# Shaping a nanobody against RemB

The target, the extracellular matrix regulator RemB from Bacillaceae: MLLIYIGEDLVIQGKDIVAILDKHVFLSSTDNQTSLSLSKGVDMENIKSVVVTPHTIYYSPFASQTLKKRLYTFMK

The starting nanobody: QVQLQESGGGLVQAGGSLRLSCAASGRTSSIAIMGWFRQAPGKEREFVAAVTLRRGSTYYADSVKGRFTISRDNAKNTVFLQMNSLKPEDTAVYYCAGGDARKGVFVDSAVAYWGKGTQVTVSS

Structure prediction before any mutation:
Amino acid sequence: MLLIYIGEDLVIQGKDIVAILDKHVFLSSTDNQTSLSLSKGVDMENIKSVVVTPHTIYYSPFASQTLKKRLYTFMK
Amino acid sequence: QVQLQESGGGLVQAGGSLRLSCAASGRTSSIAIMGWFRQAPGKEREFVAAVTLRRGSTYYADSVKGRFTISRDNAKNTVFLQMNSLKPEDTAVYYCAGGDARKGVFVDSAVAYWGKGTQVTVSS
Repeated sequence: MLLIYIGEDLVIQGKDIVAILDKHVFLSSTDNQTSLSLSKGVDMENIKSVVVTPHTIYYSPFASQTLKKRLYTFMK
Repeated sequence: QVQLQESGGGLVQAGGSLRLSCAASGRTSSIAIMGWFRQAPGKEREFVAAVTLRRGSTYYADSVKGRFTISRDNAKNTVFLQMNSLKPEDTAVYYCAGGDARKGVFVDSAVAYWGKGTQVTVSS
């Protein structure tokens, strides 16, 4: 089992990750902008990426490239 | 800099229960996740369970789900593994593991701190 630390004291199983998106790619949609603005405890300036799982999305202060490197380094 | 001390291992009959404890001491502020790995003779060390220390999220290997429960006592920097419905295949040395957030992952090859291990033997 690979557990990945994504910041904000959150840890995710690598196998549950569907996608890792740059924050600006994610926010290119108005629906996604609304979802982020309604998220409690999320500092919008601190967020750099979005981690998508089958059940929910997570906001991360780590760059999408950083999270992808963690996933690929230890899954492959 | 960080010491992990396990306790609670031993011999138990199949269907029985054991509770493992792991106390962390030293510079524990770097530990973001604590958990357990196990190694049976001639096999690779495998993940068993983990708990994040601030949020308390828990994770289990499929082979132990429903039988094992990980918990924490943050006031004492201690985690516990309650092991119920034990099977002979649970026989292994159980290692406490501490994960540093700077490693970015919690997996055998990137565990920051290891305990000495405690033997669990399940007899049929």

The site on RemB comprises strand residues Leu3, Ile4, Tyr5, Leu10, Val11 and Gln13, loop residues Met1, Leu2, Glu8 and Asp9, and helical residues Arg70 and Phe74. In the binder's CDR3 loop, Gly104 and Phe106 form backbone-to-backbone hydrogen bonds with target Tyr5 and Leu3, respectively. CDR1 lies beside target Tyr5, and CDR2 reaches target Asp9 and Val11.

Numbering is sequential along each chain and follows no antibody scheme. All structures and binding effects here are computed, not measured. Each design is made from the best one so far, called the parent, and compared with it.

## Along the target's strands

Does the binder attach to the target better after Val105Tyr?

Result: No, it is predicted to attach far less well. In the parent, Val105 nestles against target Leu2, Ile4 and Phe74, a hydrophobic patch suited to a compact aliphatic side chain. With tyrosine the binder cannot be placed reliably, perhaps because the ring is too large.

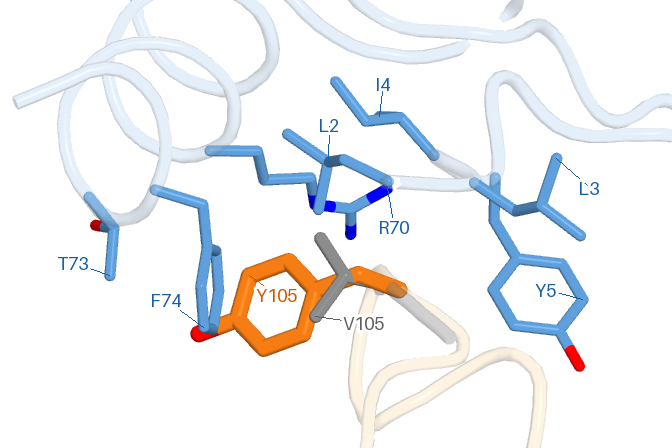
Val105Tyr, with the old side chain gray, the new one orange, and target residues including Leu2, Ile4 and Phe74 blue. Only one of the repeated predictions is pictured each time, with dashes for its possible hydrogen bonds; the discussion ignores those that don't recur across predictions.

Would the Tyr59Lys design bind more weakly than the parent, or more strongly?

Result: More strongly, by prediction, and it becomes the parent. Tyr59 in CDR2 rests on target Leu3, Val11 and Gln13 and hydrogen-bonds to the Val11 backbone. Lysine keeps only the packing with Leu3 and Val11, presumably through its hydrocarbon stem. These contacts do not explain the gain.

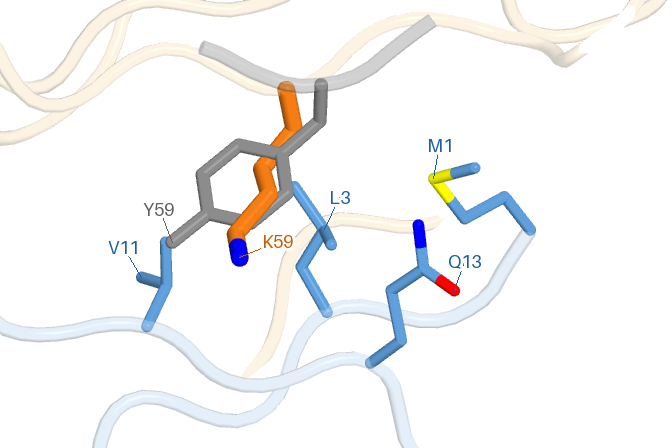
Tyr59Lys beside target Met1, Leu3, Val11 and Gln13.

Is binding gained or reduced with Phe106His?

Result: Predicted binding is greatly reduced. Binder Phe106 both pairs with the backbone of target Leu3 and packs against that residue, whereas the histidine design finds no convincing position. The smaller, more polar ring is probably a poor partner for leucine.

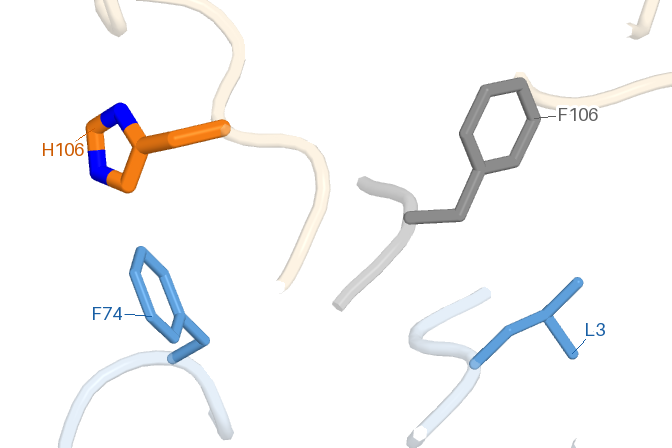
Phe106His laid onto the parent's pose, with target Leu3 and Phe74.

What does Ala32Tyr do to the binder's affinity?

Result: It raises the computed affinity and is carried forward. Ala32 in CDR1 only grazes target Asp9 in the parent. Tyrosine lies against target Tyr5, and neighboring binder Ile33 gains contact with target Val11. The ring plausibly covers surface that a methyl group leaves open.

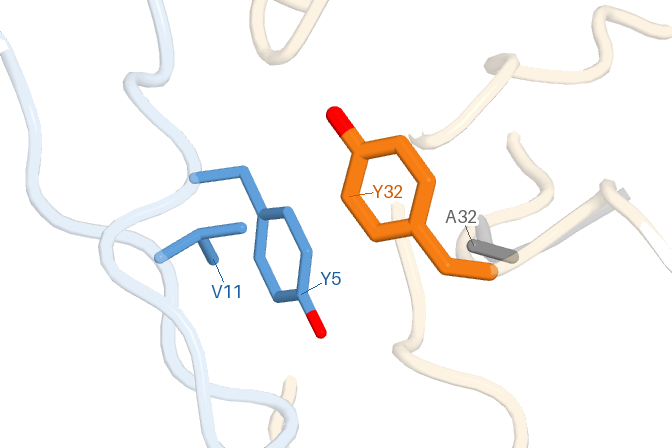
Ala32Tyr with target Tyr5 and Val11.

After Thr52Tyr, does the binder hold the target better than before?

Result: No, its modelled hold is much poorer. Thr52 in CDR2 touches target Asp9 and Val11 and hydrogen-bonds to the aspartate. No dependable complex emerges with tyrosine, which also carries a hydroxyl but may be too long for this spot.

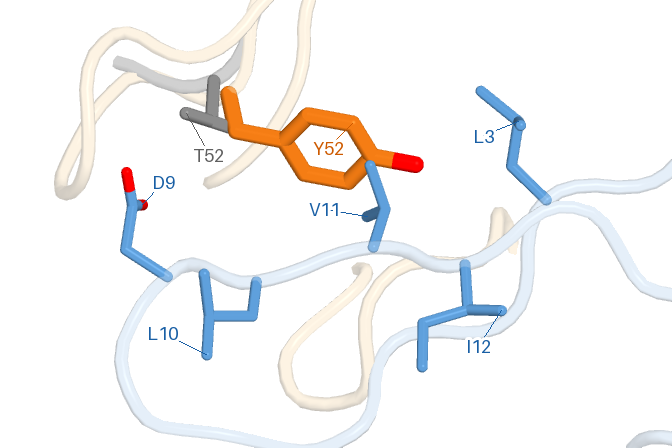
Thr52Tyr laid onto the parent's pose, near target Asp9, Leu10 and Val11.

## Across CDR2 and CDR3

Would a design combining Lys59Trp, Lys103Leu, Asp108Glu and Ala112Gly be a weaker binder or a stronger one?

Result: Stronger, the prediction says, and all four mutations pass into the new parent. Trp59 meets target Leu3 and Val11 as lysine does, but offers a broader nonpolar face. In CDR3, position 103 still only brushes target Arg70, while 108 and 112 make no lasting contact before or after.

Elsewhere, binder Arg54 gains a salt bridge with target Asp9, binder Thr52 and Arg55 lose their hydrogen bonds to that residue, and binder Ile33 stops packing against target Val11. Tryptophan is a plausible contributor, but no single mutation can take the credit.

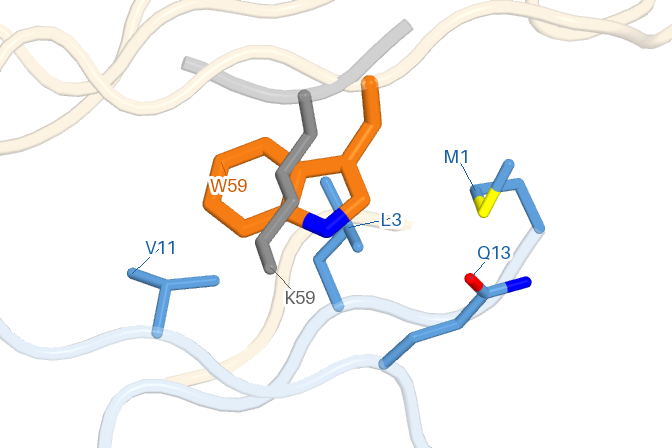
Lys59Trp with target Met1, Leu3, Val11 and Gln13.

Does Val105Leu increase binding or reduce it?

Result: It reduces predicted binding. Binder Val105 now sits among target Leu2, Arg70 and Phe74, and leucine keeps the latter two while trading Leu2 for Ile4. Taken with the tyrosine design, this suggests that size and shape matter here as well as hydrophobicity.

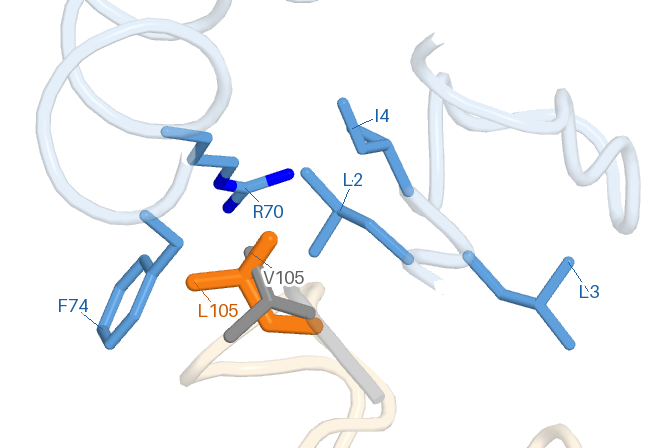
Val105Leu among target Leu2, Leu3, Ile4, Arg70 and Phe74.

How does Gly104Trp affect affinity for the target?

Result: It sharply lowers the expected affinity. The backbone hydrogen bond to target Tyr5 survives, and tryptophan adds packing against target Arg70 and Phe74, but binder Val105 loses touch with Arg70. The large ring may intrude on its neighbor's fit.

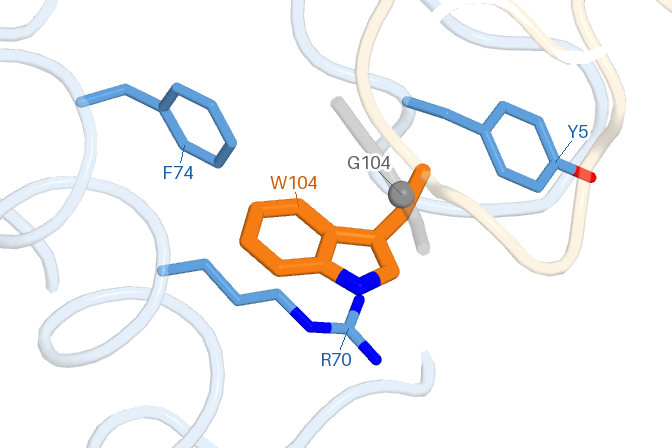
Gly104Trp with target Tyr5, Arg70 and Phe74.

## Around target Asp9

Does the binder attach better with Thr52Val?

Result: No, predicted attachment is about as before, so threonine stays. In this parent, Thr52 leans on target Val11 without a hydrogen bond to Asp9. Valine, nearly identical in shape, touches both. Compact size seems to matter more here than the hydroxyl.

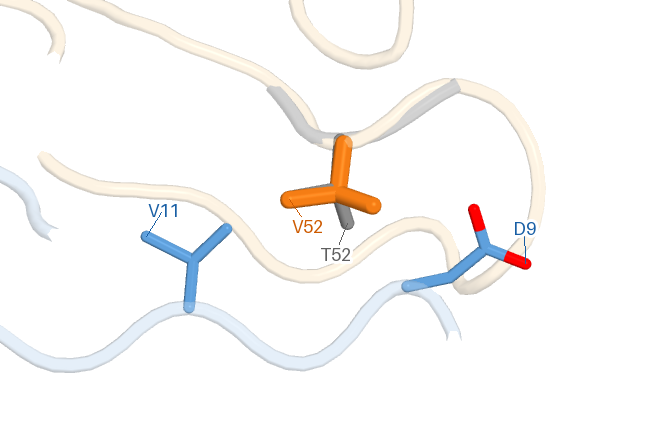
Thr52Val next to target Asp9 and Val11.

Would Arg54Ser make binding weaker or stronger?

Result: Probably neither, as the predictions are roughly equal, and the parent is kept. Binder Arg54 packs against target Asp9 and forms a salt bridge with it. Serine stays in contact and supplies a hydrogen bond instead, so a neutral polar partner may be enough for this carboxylate.

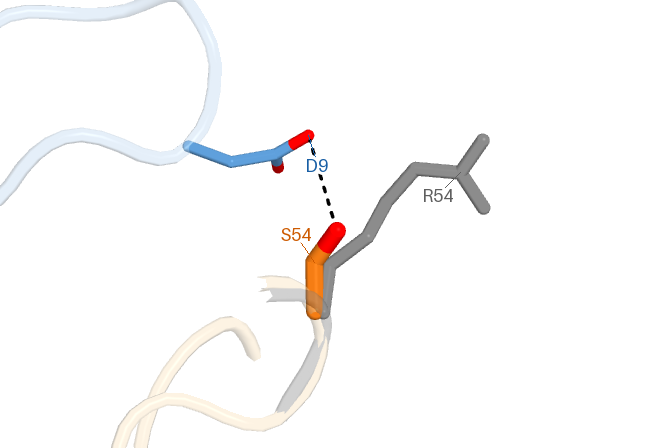
Arg54Ser with target Asp9.

## CDR3 and the helical surface

Is binding gained or lost with Gly104Thr?

Result: Lost, by a wide computed margin. Threonine preserves the backbone bond to target Tyr5 and adds a hydrogen bond to target Arg70, so the contacts alone do not explain the drop. Glycine may allow a backbone shape or close approach that a branched side chain hinders.

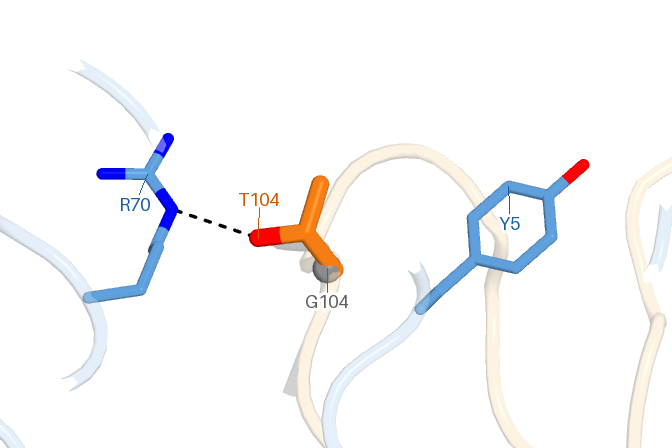
Gly104Thr with target Tyr5 and Arg70.

What does Ser109Ile do to affinity?

Result: Nothing meaningful; modelled affinity holds steady and the mutation is not kept. Binder Ser109 only skims target Phe74, whereas isoleucine settles against it. Binder Trp59 also reaches target Met1, but binder Arg54 loses its salt bridge to target Asp9. These changes may offset one another, or each may matter little.

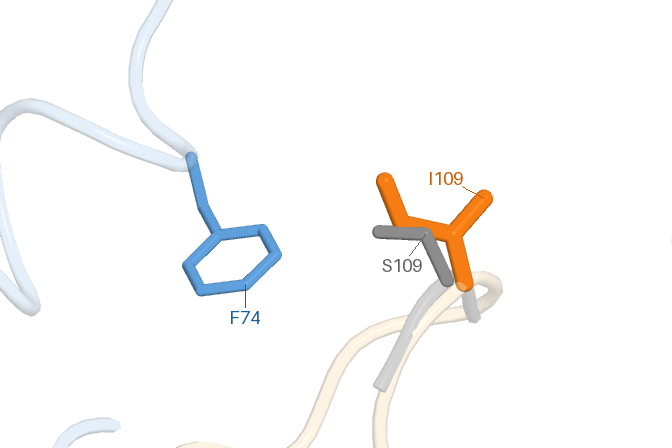
Ser109Ile beside target Phe74.

With Thr52Val, Leu103Asp, Phe106Ile and Ala110Pro together, does the binder attach better?

Result: No, it is expected to attach far less well. In the parent, Thr52, Phe106 and Ala110 contact target Val11, Leu3 and Phe74, respectively, and Leu103 lightly touches target Arg70. The new design has no trustworthy bound arrangement. Thr52Val is neutral alone, which points toward the CDR3 mutations, but this design cannot separate them.

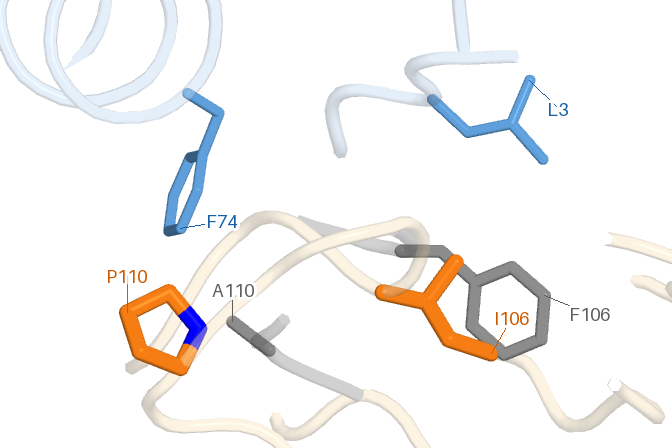
Phe106Ile and Ala110Pro with target Leu3 and Phe74.

Would the Ala110Met design bind more weakly or more strongly than the parent?

Result: The two are predicted to bind about equally, and alanine remains. Both side chains rest on target Phe74. With methionine, binder Trp59 gains target Met1, while binder Val105 and Val107 let go of target Leu2. The longer, flexible chain appears to redistribute packing without improving it.

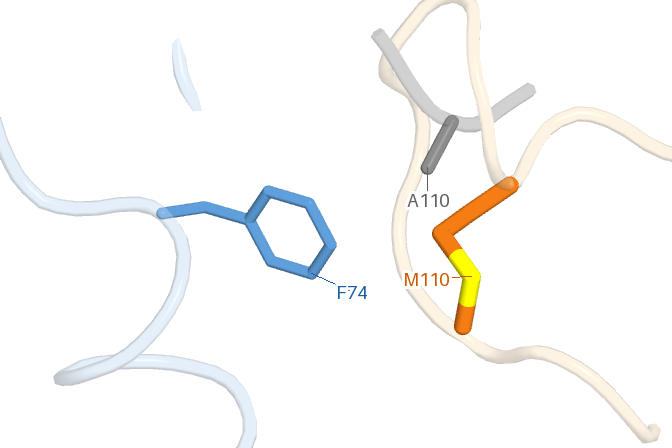
Ala110Met beside target Phe74.

Is binding increased or reduced by Gly104Gln?

Result: Reduced in the prediction, though less severely than with tryptophan or threonine. Glutamine retains the backbone bond to target Tyr5 and reaches target Phe62, while binder Leu103 gains a backbone hydrogen bond with target Arg70. Added contacts again fail to help, supporting the inference that this position works best without a side chain.

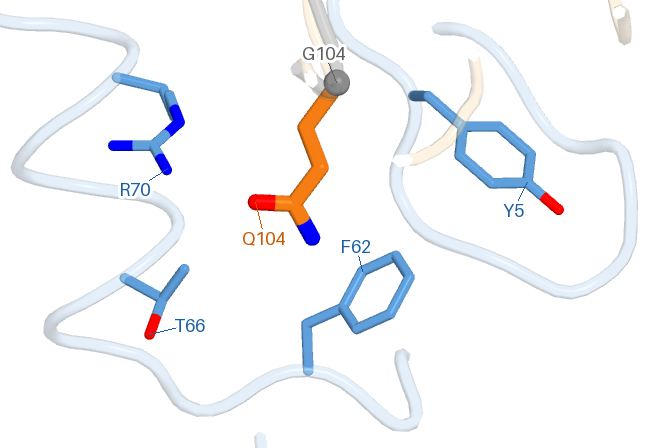
Gly104Gln with target Tyr5, Phe62, Thr66 and Arg70.

What does Ala110Pro alone do to affinity?

Result: It lowers computed affinity greatly. Alanine's packing against target Phe74 disappears, and proline finds no stable contact. Binder Phe47, in the framework, loses target Leu3, although binder Trp59 gains target Met1. Proline restricts the backbone and lacks an amide hydrogen, so it may reshape CDR3. It could also account for the drop in the combined design containing it, without clearing the other mutations.

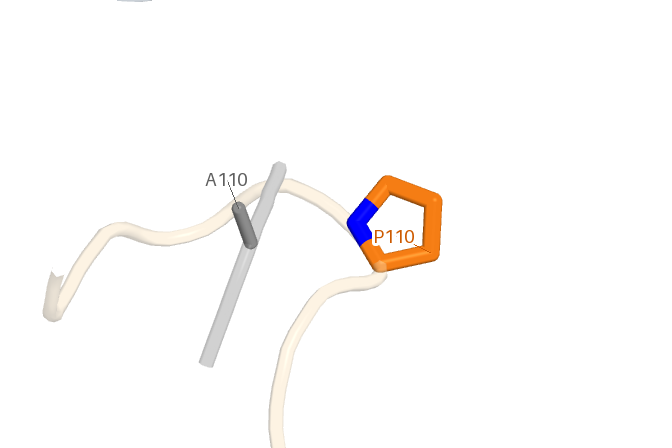
Ala110Pro, with the parent binder laid onto the new pose.

## CDR1 beside the strands

Does the binder attach better after Ile33Trp?

Result: No, predicted attachment is far poorer. Binder Ile33 makes only glancing contact with target Leu3 and Val11, yet with tryptophan the binder's placement becomes uncertain. Light contact need not mean spare room: the ring may crowd the interface or disturb the nanobody's own loops.

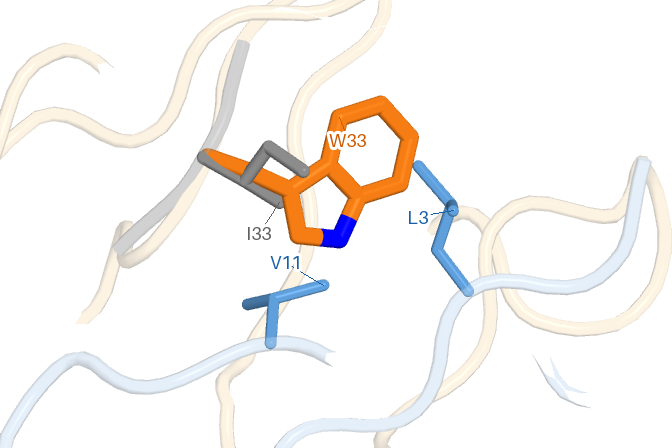
Ile33Trp laid onto the parent's pose, with target Leu3 and Val11.

## The whole interface

The best design overall: QVQLQESGGGLVQAGGSLRLSCAASGRTSSIYIMGWFRQAPGKEREFVAAVTLRRGSTWYADSVKGRFTISRDNAKNTVFLQMNSLKPEDTAVYYCAGGDARLGVFVESAVGYWGKGTQVTVSS

It differs from the start by Ala32Tyr, Tyr59Trp (by way of lysine), Lys103Leu, Asp108Glu and Ala112Gly. It is predicted to bind far better than the starting nanobody, and its interface is modelled with confidence.

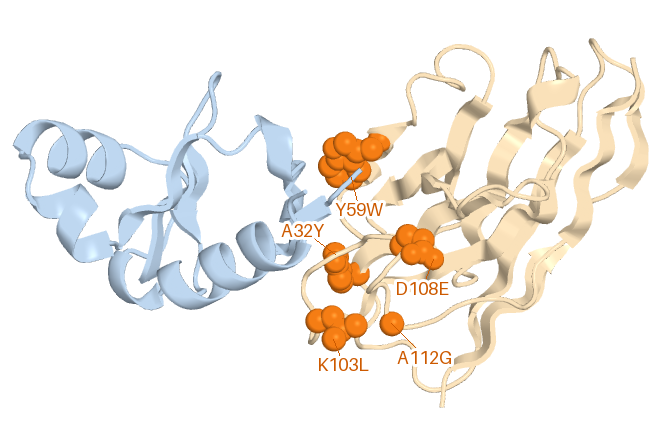
The final complex, with the target pale blue, the binder pale orange, and side chains that differ from the start as orange spheres.

The predictions favor a binder whose CDR3 pairs with the backbone of target Leu3 and Tyr5 and covers the nonpolar surface around target Leu2 and Phe74. Among the residues tried, that means glycine at binder position 104, compact valine at 105 and hydrophobic phenylalanine at 106. Binder Val107 and Ala110 extend this packing, with methionine tolerated at 110.

Around that core, they favor binder Tyr32 against target Tyr5 and Val11. Binder Phe47 covers target Met1 and Leu3, and binder Trp59 covers target Leu3 and Val11, though neither is tested alone. Near target Asp9, binder position 52 suits a small residue, threonine or valine, and 54 accepts arginine or serine as a polar partner. Binder Arg55 also lies against this loop and hydrogen-bonds to the backbone of target Glu8.

The predictions argue against large aromatic rings at binder positions 33, 52 and 105, leucine at 105, histidine at 106, proline at 110, and replacing Gly104, even when the new side chain adds contacts.